Side-chain replacements in a nanobody against dynein light chain

The target is dynein light chain from Dothideomycetidae: MAELEKDIKEKLEPQVKSVDMSEDMQQEAIEVAQEAMDKYNIEKEIAHHIKRTFDERKGATWHCIVGRNFGSFVTHETKHFIYFYLGHCAILLFKTQ

The starting nanobody, numbered sequentially along its chain, is: EVQLLESGGGLVQPGGSLRLSCAASGFTFSFWGMSWVRQAPGKGPEWVSGIRIFRGITYYADSVKGRFTISRDNSKNTLYLQMNSLRAEDTAVYYCARALFSDVRSLSSVEYRGQGTLVTVSS

The predicted pose of the binder on its target:
Amino acid sequence: MAELEKDIKEKLEPQVKSVDMSEDMQQEAIEVAQEAMDKYNIEKEIAHHIKRTFDERKGATWHCIVGRNFGSFVTHETKHFIYFYLGHCAILLFKTQ
Amino acid sequence: EVQLLESGGGLVQPGGSLRLSCAASGFTFSFWGMSWVRQAPGKGPEWVSGIRIFRGITYYADSVKGRFTISRDNSKNTLYLQMNSLRAEDTAVYYCARALFSDVRSLSSVEYRGQGTLVTVSS
Repeated sequence: MAELEKDIKEKLEPQVKSVDMSEDMQQEAIEVAQEAMDKYNIEKEIAHHIKRTFDERKGATWHCIVGRNFGSFVTHETKHFIYFYLGHCAILLFKTQ
Repeated sequence: EVQLLESGGGLVQPGGSLRLSCAASGFTFSFWGMSWVRQAPGKGPEWVSGIRIFRGITYYADSVKGRFTISRDNSKNTLYLQMNSLRAEDTAVYYCARALFSDVRSLSSVEYRGQGTLVTVSS
């Protein structure tokens, strides 16, 4: 019992900050980002994994930016935009034609 | 504050059934993979089952496949474990846990907040 509680240390709390995206696609974005952050430590590699996965599953062309402190202003396809955090990691994901 | 409250345990005879529930609060339940972990008296923890965020894909330990069913209701913030054909070796305290990454089949990256619910299978 007590041993199970000792292993609870790291949390990657999702926080959706801005969104124009279906709930199903939001869930997919969060899950793919969690996969990327489990697999990779470098922000560019995290972004590449997310972008590639969405291009393969949803069709081109997706763009992904991963970092801590950045400003952004983008034009995106309707219903294909999300900006969220996993812990301290900010993730911008959106589609263009 | 994150809370996970397990319920539904009890005493049951071999071959019987129980349904466990886990009420979640203090976080966006639909954005988290979830799992069930059990700990038998005098034993280490054992992963039982997990359910993912997107499309609710489920996974089971070999010891429970075909007998247990994990499910979730995101509108009620509740995780379930239907346990059928129970055996004496299923006796344990059962915990629900938040998966910290998308891999819901792991003990190493999960978070516990509840006290668990005791399942006892005996004649």

All structures and outcomes here are computed predictions, and none has been tested experimentally.

1. The first trial combines p.Ile53Leu, p.Leu100Arg and p.Phe101Arg. In the starting design, our initial reference, CDR2's Ile53 touches target Gln27 and Glu31, while CDR3's Leu100 meets target Lys11 and its Phe101 meets target Leu12 and Asp38. Against the reference, the variant loses heavily on predicted affinity. It has no reliable pose, and no single replacement can be blamed.

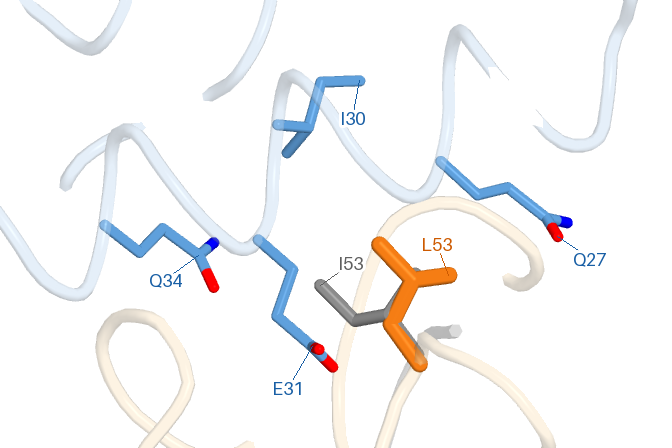
The p.Ile53Leu replacement is overlaid on the earlier pose, old side chain gray and new orange, with target Gln27 and Glu31 in blue. Throughout, dashed lines are the polar contacts of just the one model drawn; the text counts only contacts that most of the models share.

2. Next come p.Ser30Asn, p.Ile53Gly and p.Ser102Leu. The binder's Ser30 and Ile53 make backbone hydrogen bonds to target Gln27 and Glu31 respectively, and its Ser102 touches target Glu35. With these in place, the modelled binder appears to underperform the reference badly. Its placement is uncertain; glycine may loosen CDR2, though its effect is not isolated.

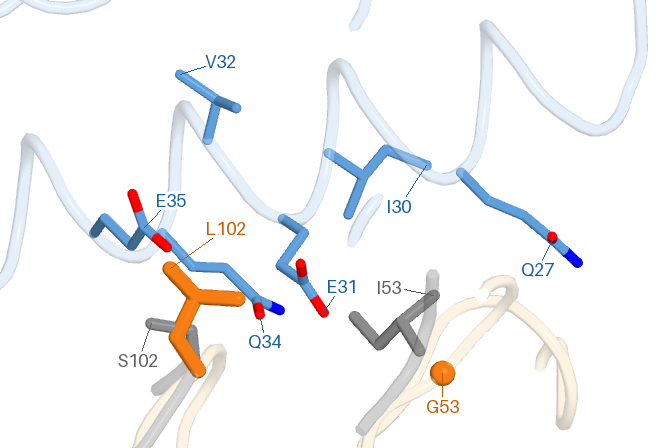
Here p.Ser102Leu and p.Ile53Gly are overlaid on the earlier pose near target Gln27, Glu31 and Glu35.

3. The replacement p.Phe31Ile removes a CDR1 ring that lies against target Pro14, Val16, Gln27 and Ile30. It is expected to lower affinity for the target. No dependable pose emerges, but isoleucine is plausibly too small to cover this largely nonpolar patch.

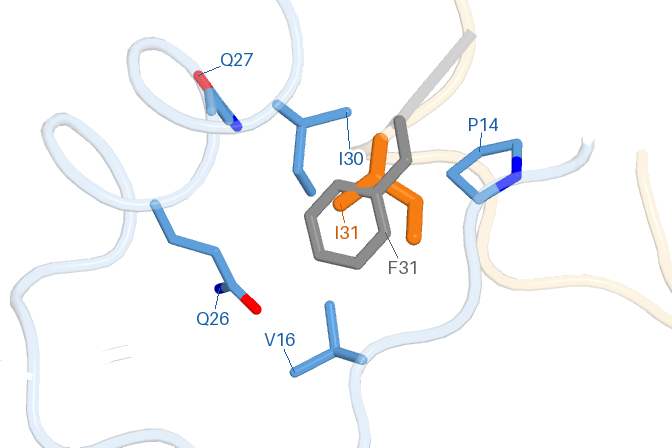
The p.Phe31Ile site is shown with target Pro14, Val16, Gln27 and Ile30.

4. This trial joins p.Ile53Val, p.Leu100Arg and p.Ser109Asn. Binder Ile53 touches target Gln27 and Glu31, binder Leu100 touches target Lys11, and binder Ser109 has no steady partner. In terms of predicted binding, the combination makes the binder far inferior to the reference. The pose is unresolved, though arginine beside target Lys11 could be repelled.

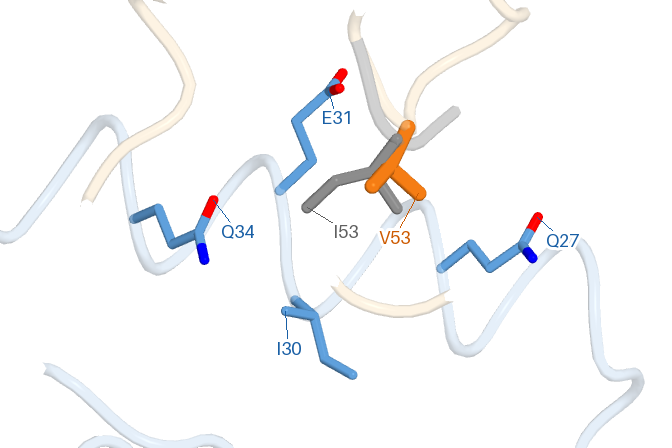
Here p.Ile53Val is overlaid on the earlier pose beside target Gln27 and Glu31.

5. In CDR3, p.Glu111Tyr replaces a glutamate that rests against target Lys11 and forms a salt bridge with it. Against the reference, the variant loses on predicted affinity. Its contacts cannot be assigned confidently, but neutral tyrosine's inability to pair charges is a likely cost.

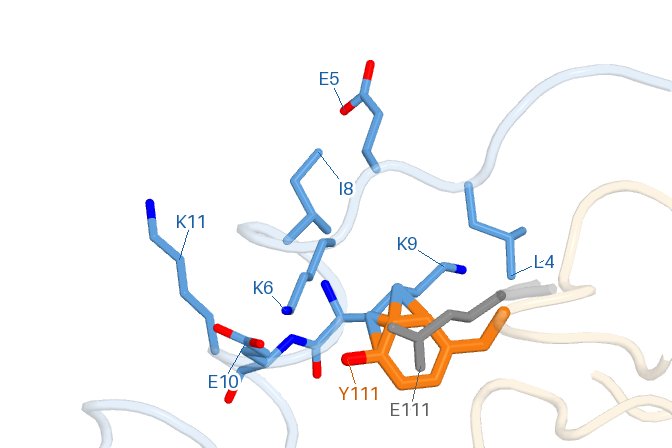
The p.Glu111Tyr site is shown with target Ile8, Lys9, Glu10 and Lys11.

6. Together, p.Phe31Leu, p.Leu100Glu and p.Phe101Val alter side chains touching, respectively, the target's Pro14 patch, its Lys11, and its Leu12 and Asp38. With these in place, the modelled binder appears to fall far short of the reference. It finds no convincing pose, perhaps because both aromatic rings shrink to smaller groups.

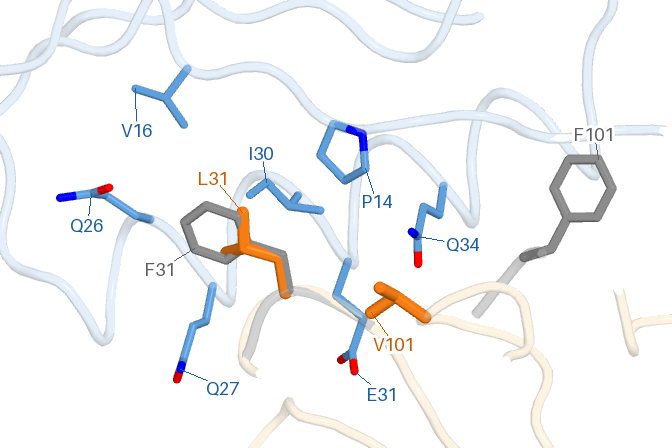
Here p.Phe31Leu and p.Phe101Val are overlaid on the earlier pose near target Pro14, Ile30 and Gln34.

7. The pair p.Arg52Met and p.Tyr112Gly changes a CDR2 arginine salt-bridged to target Glu31 and Glu35, and a CDR3 tyrosine without steady target contact. It is expected to lower affinity sharply. No trustworthy pose results. Methionine cannot keep those bridges, and glycine might separately destabilize CDR3.

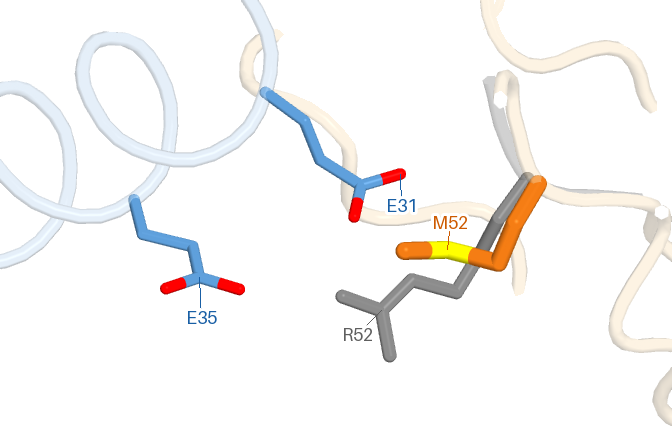
Here p.Arg52Met is overlaid on the earlier pose beside target Glu31 and Glu35.

8. This trial pairs p.Phe101Arg with p.Glu111Asp. The phenylalanine touches target Leu12 and Asp38, and the glutamate bridges to target Lys11. In terms of predicted binding, the pair makes the binder superior to the reference, and it becomes the new reference. Binder Arg101 forms a salt bridge with target Asp38, while the shorter binder Asp111 only grazes target Lys11. Binder Ser30 and Phe31 gain contacts with target Glu23 and Gln26 respectively, though binder Arg98 loses its bridge to target Glu13. The new charge pair probably helps, but this trial cannot separate the replacements.

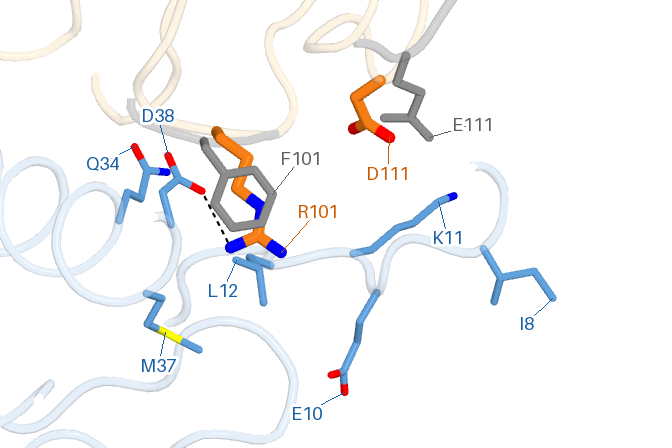
The p.Phe101Arg and p.Glu111Asp sites are shown with target Lys11, Leu12 and Asp38.

9. Next, p.Ile53Val and p.Arg101Pro replace the isoleucine against target Gln27 and Glu31 and the arginine paired with target Asp38. Against the reference, the variant loses heavily on predicted affinity. Its pose is uncertain; proline removes the charge and may also distort CDR3.

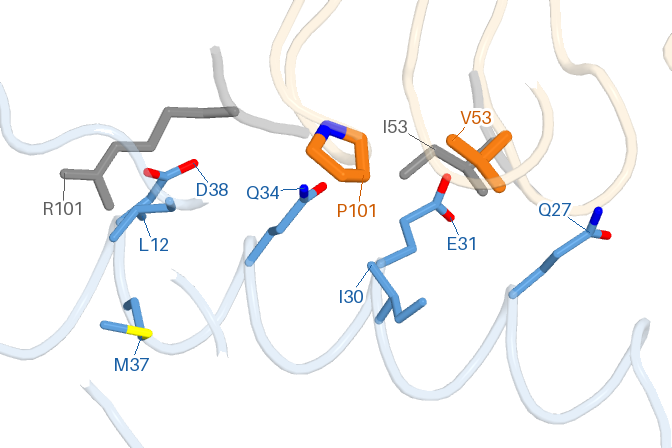
Here p.Arg101Pro and p.Ile53Val are overlaid on the earlier pose near target Gln27, Glu31 and Asp38.

10. This trial combines p.Phe54Leu, p.Arg101Thr and p.Ser102Ile. CDR2's Phe54 lies along the target's helical Asp24, Gln27, Glu28 and Glu31, while binder Arg101 and Ser102 both bond to target Asp38. With these in place, the modelled binder appears to underperform the reference greatly. The leucine no longer reaches target Asp24, the threonine touches target Glu31, and the isoleucine meets target Gln34, Glu35 and Asp38. Such packing probably cannot repay the lost salt bridge and hydrogen bonds.

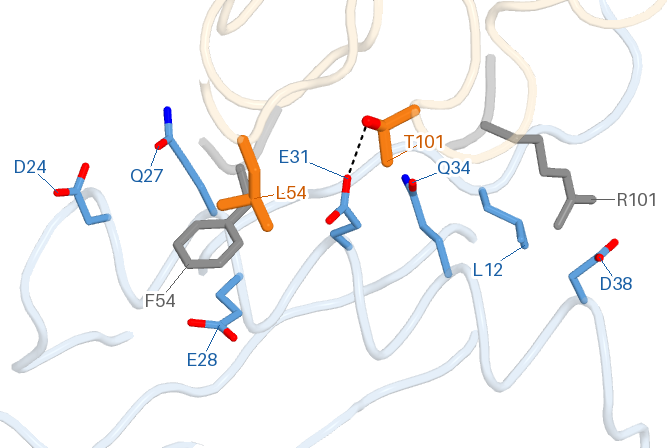
The p.Phe54Leu and p.Arg101Thr sites are shown with target Asp24, Glu31 and Asp38.

11. Within CDR3 come p.Leu100Ile, p.Ser108Leu and p.Ser109Asn. Binder Leu100 touches target Lys11, binder Ser108 makes a backbone hydrogen bond to target Lys9, and binder Ser109 lacks a steady partner. The set is expected to raise affinity, and it is carried forward as the reference. The isoleucine stays against target Lys11, the new leucine makes no lasting contact, and the asparagine brushes target Lys9. Binder Ser102 gains a backbone hydrogen bond to target Asp38. The loop may sit more favorably, but the contacts do not clearly explain the gain.

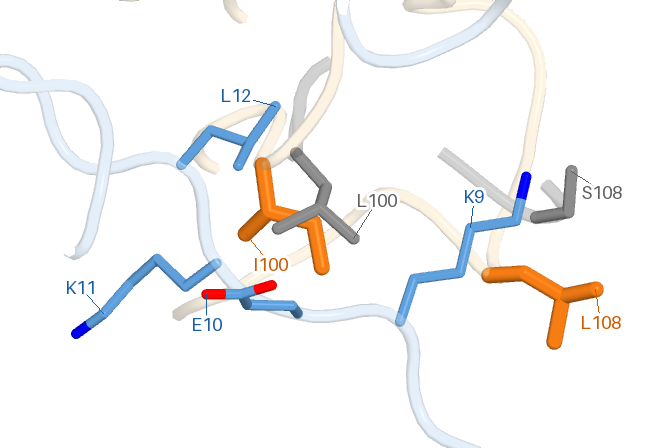
The p.Leu100Ile and p.Ser108Leu sites are shown with target Lys9 through Leu12.

12. With p.Phe31Asn, an amide replaces the ring touching target Pro14, Val16, Gln26, Gln27 and Ile30. In terms of predicted binding, this makes the binder far inferior to the reference. No reliable pose remains, consistent with this patch needing a large nonpolar partner.

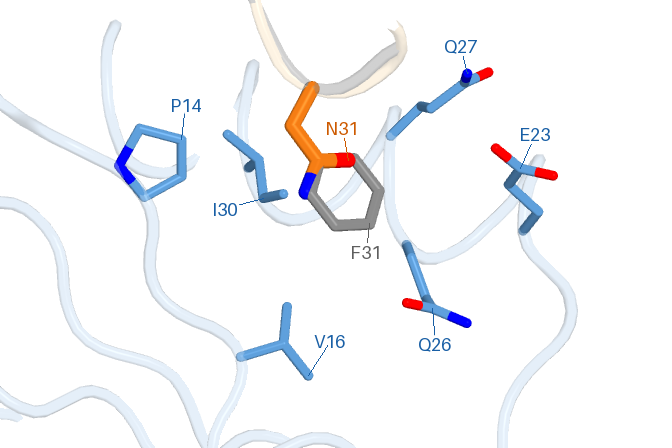
Here p.Phe31Asn is overlaid on the earlier pose near target Pro14, Val16 and Ile30.

13. The replacement p.Asp111Glu lengthens an aspartate that, in the current reference, both touches and salt-bridges target Lys11. Against the reference, the variant wins on predicted affinity and takes its place. The glutamate keeps the bridge, and binder Asn109 gains a hydrogen bond to the backbone of target Lys9, although framework Arg113 now sits near the like-charged target Lys11. The extra reach may let the loop settle while holding the charge pair.

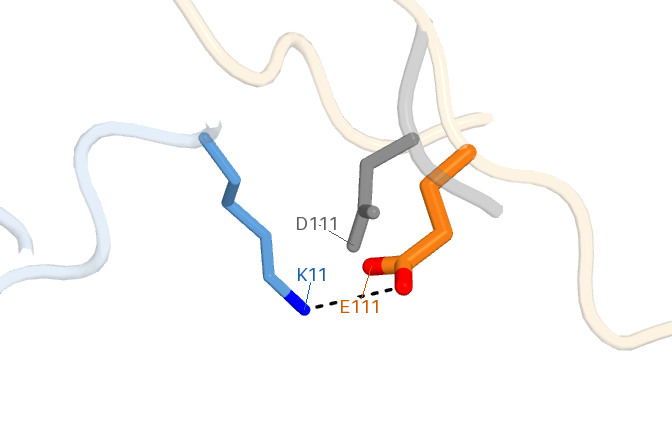
The p.Asp111Glu site is shown with target Lys11.

14. Alone, p.Arg101Phe replaces an arginine that lies against the target's Lys9, Leu12 and Asp38, hydrogen-bonds to its Glu10 backbone and salt-bridges its Asp38. With phenylalanine in place, the modelled binder appears to trail the reference by a wide margin. The ring keeps the packing partners but neither polar bond. The pose shifts, and binder Trp32 and Ile100 lose contact with target Lys11. This suggests that arginine's charge and hydrogen bonding matter beyond its bulk.

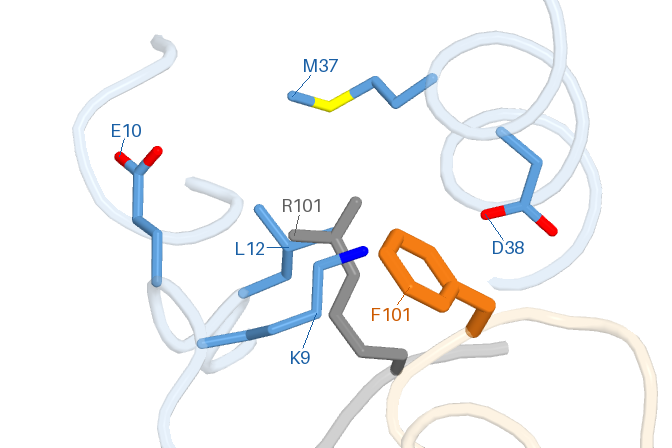
The p.Arg101Phe site is shown with target Lys9, Glu10, Leu12 and Asp38.

15. In CDR2, p.Phe54Lys exchanges the ring lying along target Asp24, Gln27, Glu28 and Glu31 for a positive side chain. It is expected to lower affinity greatly. The lysine does bridge to target Asp24, but it stops packing against target Glu31. Binder Arg55 also ends up near the like-charged target Arg57, and binder Asn109 loses its bond to target Lys9. Even on this acidic helix, a broad ring seems worth more than an added charge pair.

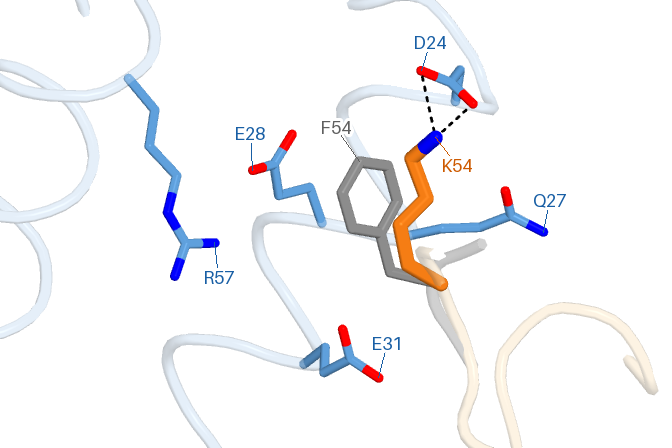
The p.Phe54Lys site is shown with target Asp24, Glu28, Glu31 and Arg57.

16. This trial joins p.Arg52Lys, p.Ile53Leu and p.Glu111Tyr. The arginine bridges target Glu31 and Glu35, the isoleucine touches target Gln27 and Glu31, and the glutamate pairs with target Lys11. In terms of predicted binding, the set leaves the binder far below the reference. In a shifted pose, the new lysine scarcely reaches either acid, and the leucine lacks the backbone hydrogen bond to target Glu31. The tyrosine meets target Met1, Leu4, Glu5 and Ile8, which apparently cannot offset the lost bonds.

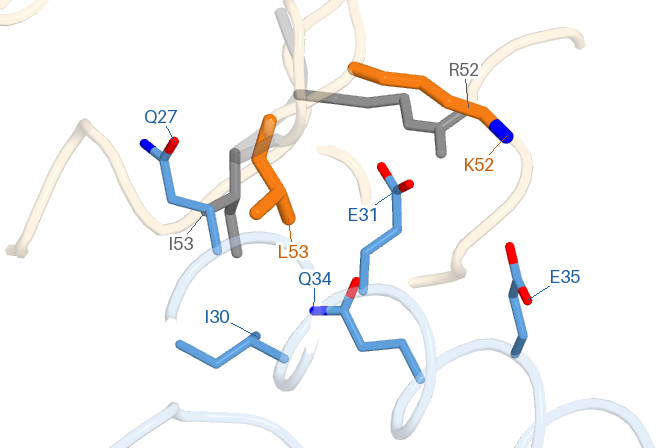
The p.Ile53Leu and p.Arg52Lys sites are shown with target Gln27, Glu31 and Glu35.

17. Next, p.Ile53Leu and p.Arg101Phe change the residues bonded to target Glu31 and to target Glu10 and Asp38, respectively. Against the reference, the variant loses heavily on predicted affinity. The binder shifts and those bonds vanish, leaving the leucine against target Gln27 and Glu31 and the ring against target Leu12, Met37 and Asp38. Given trial 14, losing the arginine could suffice to explain this.

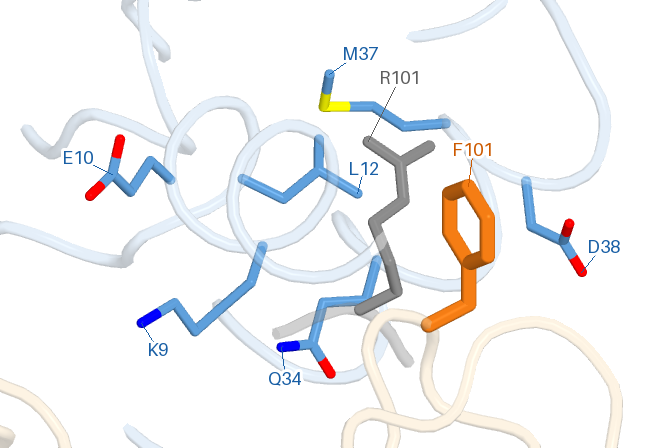
The p.Arg101Phe site is shown with target Leu12, Met37 and Asp38.

18. The pair p.Phe31His and p.Asp103Arg alters the ring on the target's Pro14 patch and a CDR3 aspartate that just grazes target Asp38. With both in place, the modelled binder appears much weaker than the reference. The pose moves, and histidine hydrogen-bonds to target Glu23 but retains only Ile30 of the target patch. The arginine bridges to target Asp38 while sitting near the positive target Lys9. Lost packing and repulsion may both contribute.

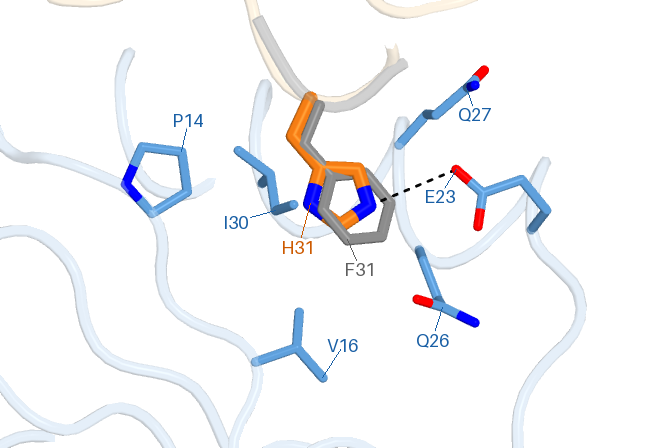
The p.Phe31His site is shown with target Pro14, Glu23 and Ile30.

19. Together, p.Phe31Ile and p.Ile53Leu change the ring on that same patch and the isoleucine against target Gln27 and Glu31. They are expected to lower affinity substantially. The new isoleucine reaches only target Pro14 and Ile30, and the leucine only target Gln27. Staying hydrophobic is probably insufficient without the matching size and shape.

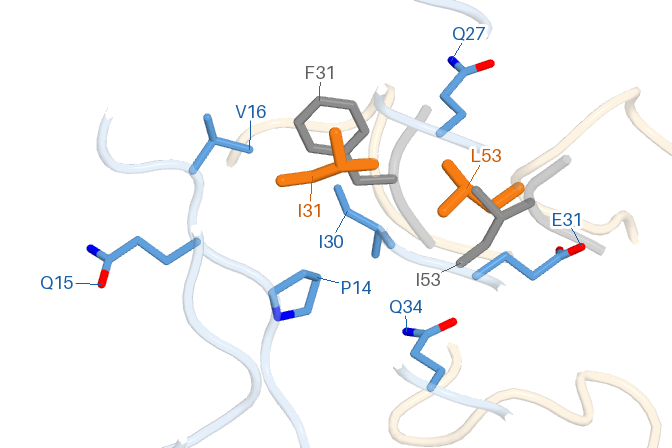
The p.Phe31Ile and p.Ile53Leu sites are shown with target Pro14, Gln27, Ile30 and Glu31.

The best design of the series comes from trial 13 and is predicted to bind far better than the start. It carries p.Leu100Ile, p.Phe101Arg, p.Ser108Leu and p.Ser109Asn, with position 111 back at glutamate: EVQLLESGGGLVQPGGSLRLSCAASGFTFSFWGMSWVRQAPGKGPEWVSGIRIFRGITYYADSVKGRFTISRDNSKNTLYLQMNSLRAEDTAVYYCARAIRSDVRSLLNVEYRGQGTLVTVSS

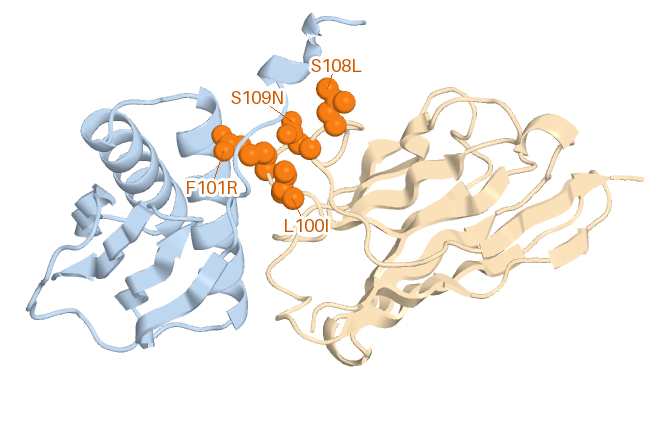
The whole final complex shows the target in pale blue and the binder in pale orange, with side chains that differ from the start as orange spheres.

Against this target, the predictions favor aromatic packing combined with well-placed charges. Binder position 31 prefers phenylalanine over target Pro14, Val16 and Ile30, and position 54 prefers it along the target helix from Asp24 to Glu31. Binder position 101 favors arginine for target Asp38 and the Glu10 backbone, while position 111 favors glutamate for target Lys11. Single replacements support each of these preferences.

The predictions also favor keeping binder Arg52 against target Glu31 and Glu35, binder Ile53 against target Gln27 and Glu31, and binder Ser102 bonded to target Asp38, along with the binder's Ile100, Leu108 and Asn109 as a set. These positions change only in combinations, so their individual worth is less certain. The things to avoid are smaller or polar substitutes for the interface phenylalanines, neutral residues at the salt bridges, and the assumption that a chemically similar side chain will fit equally well.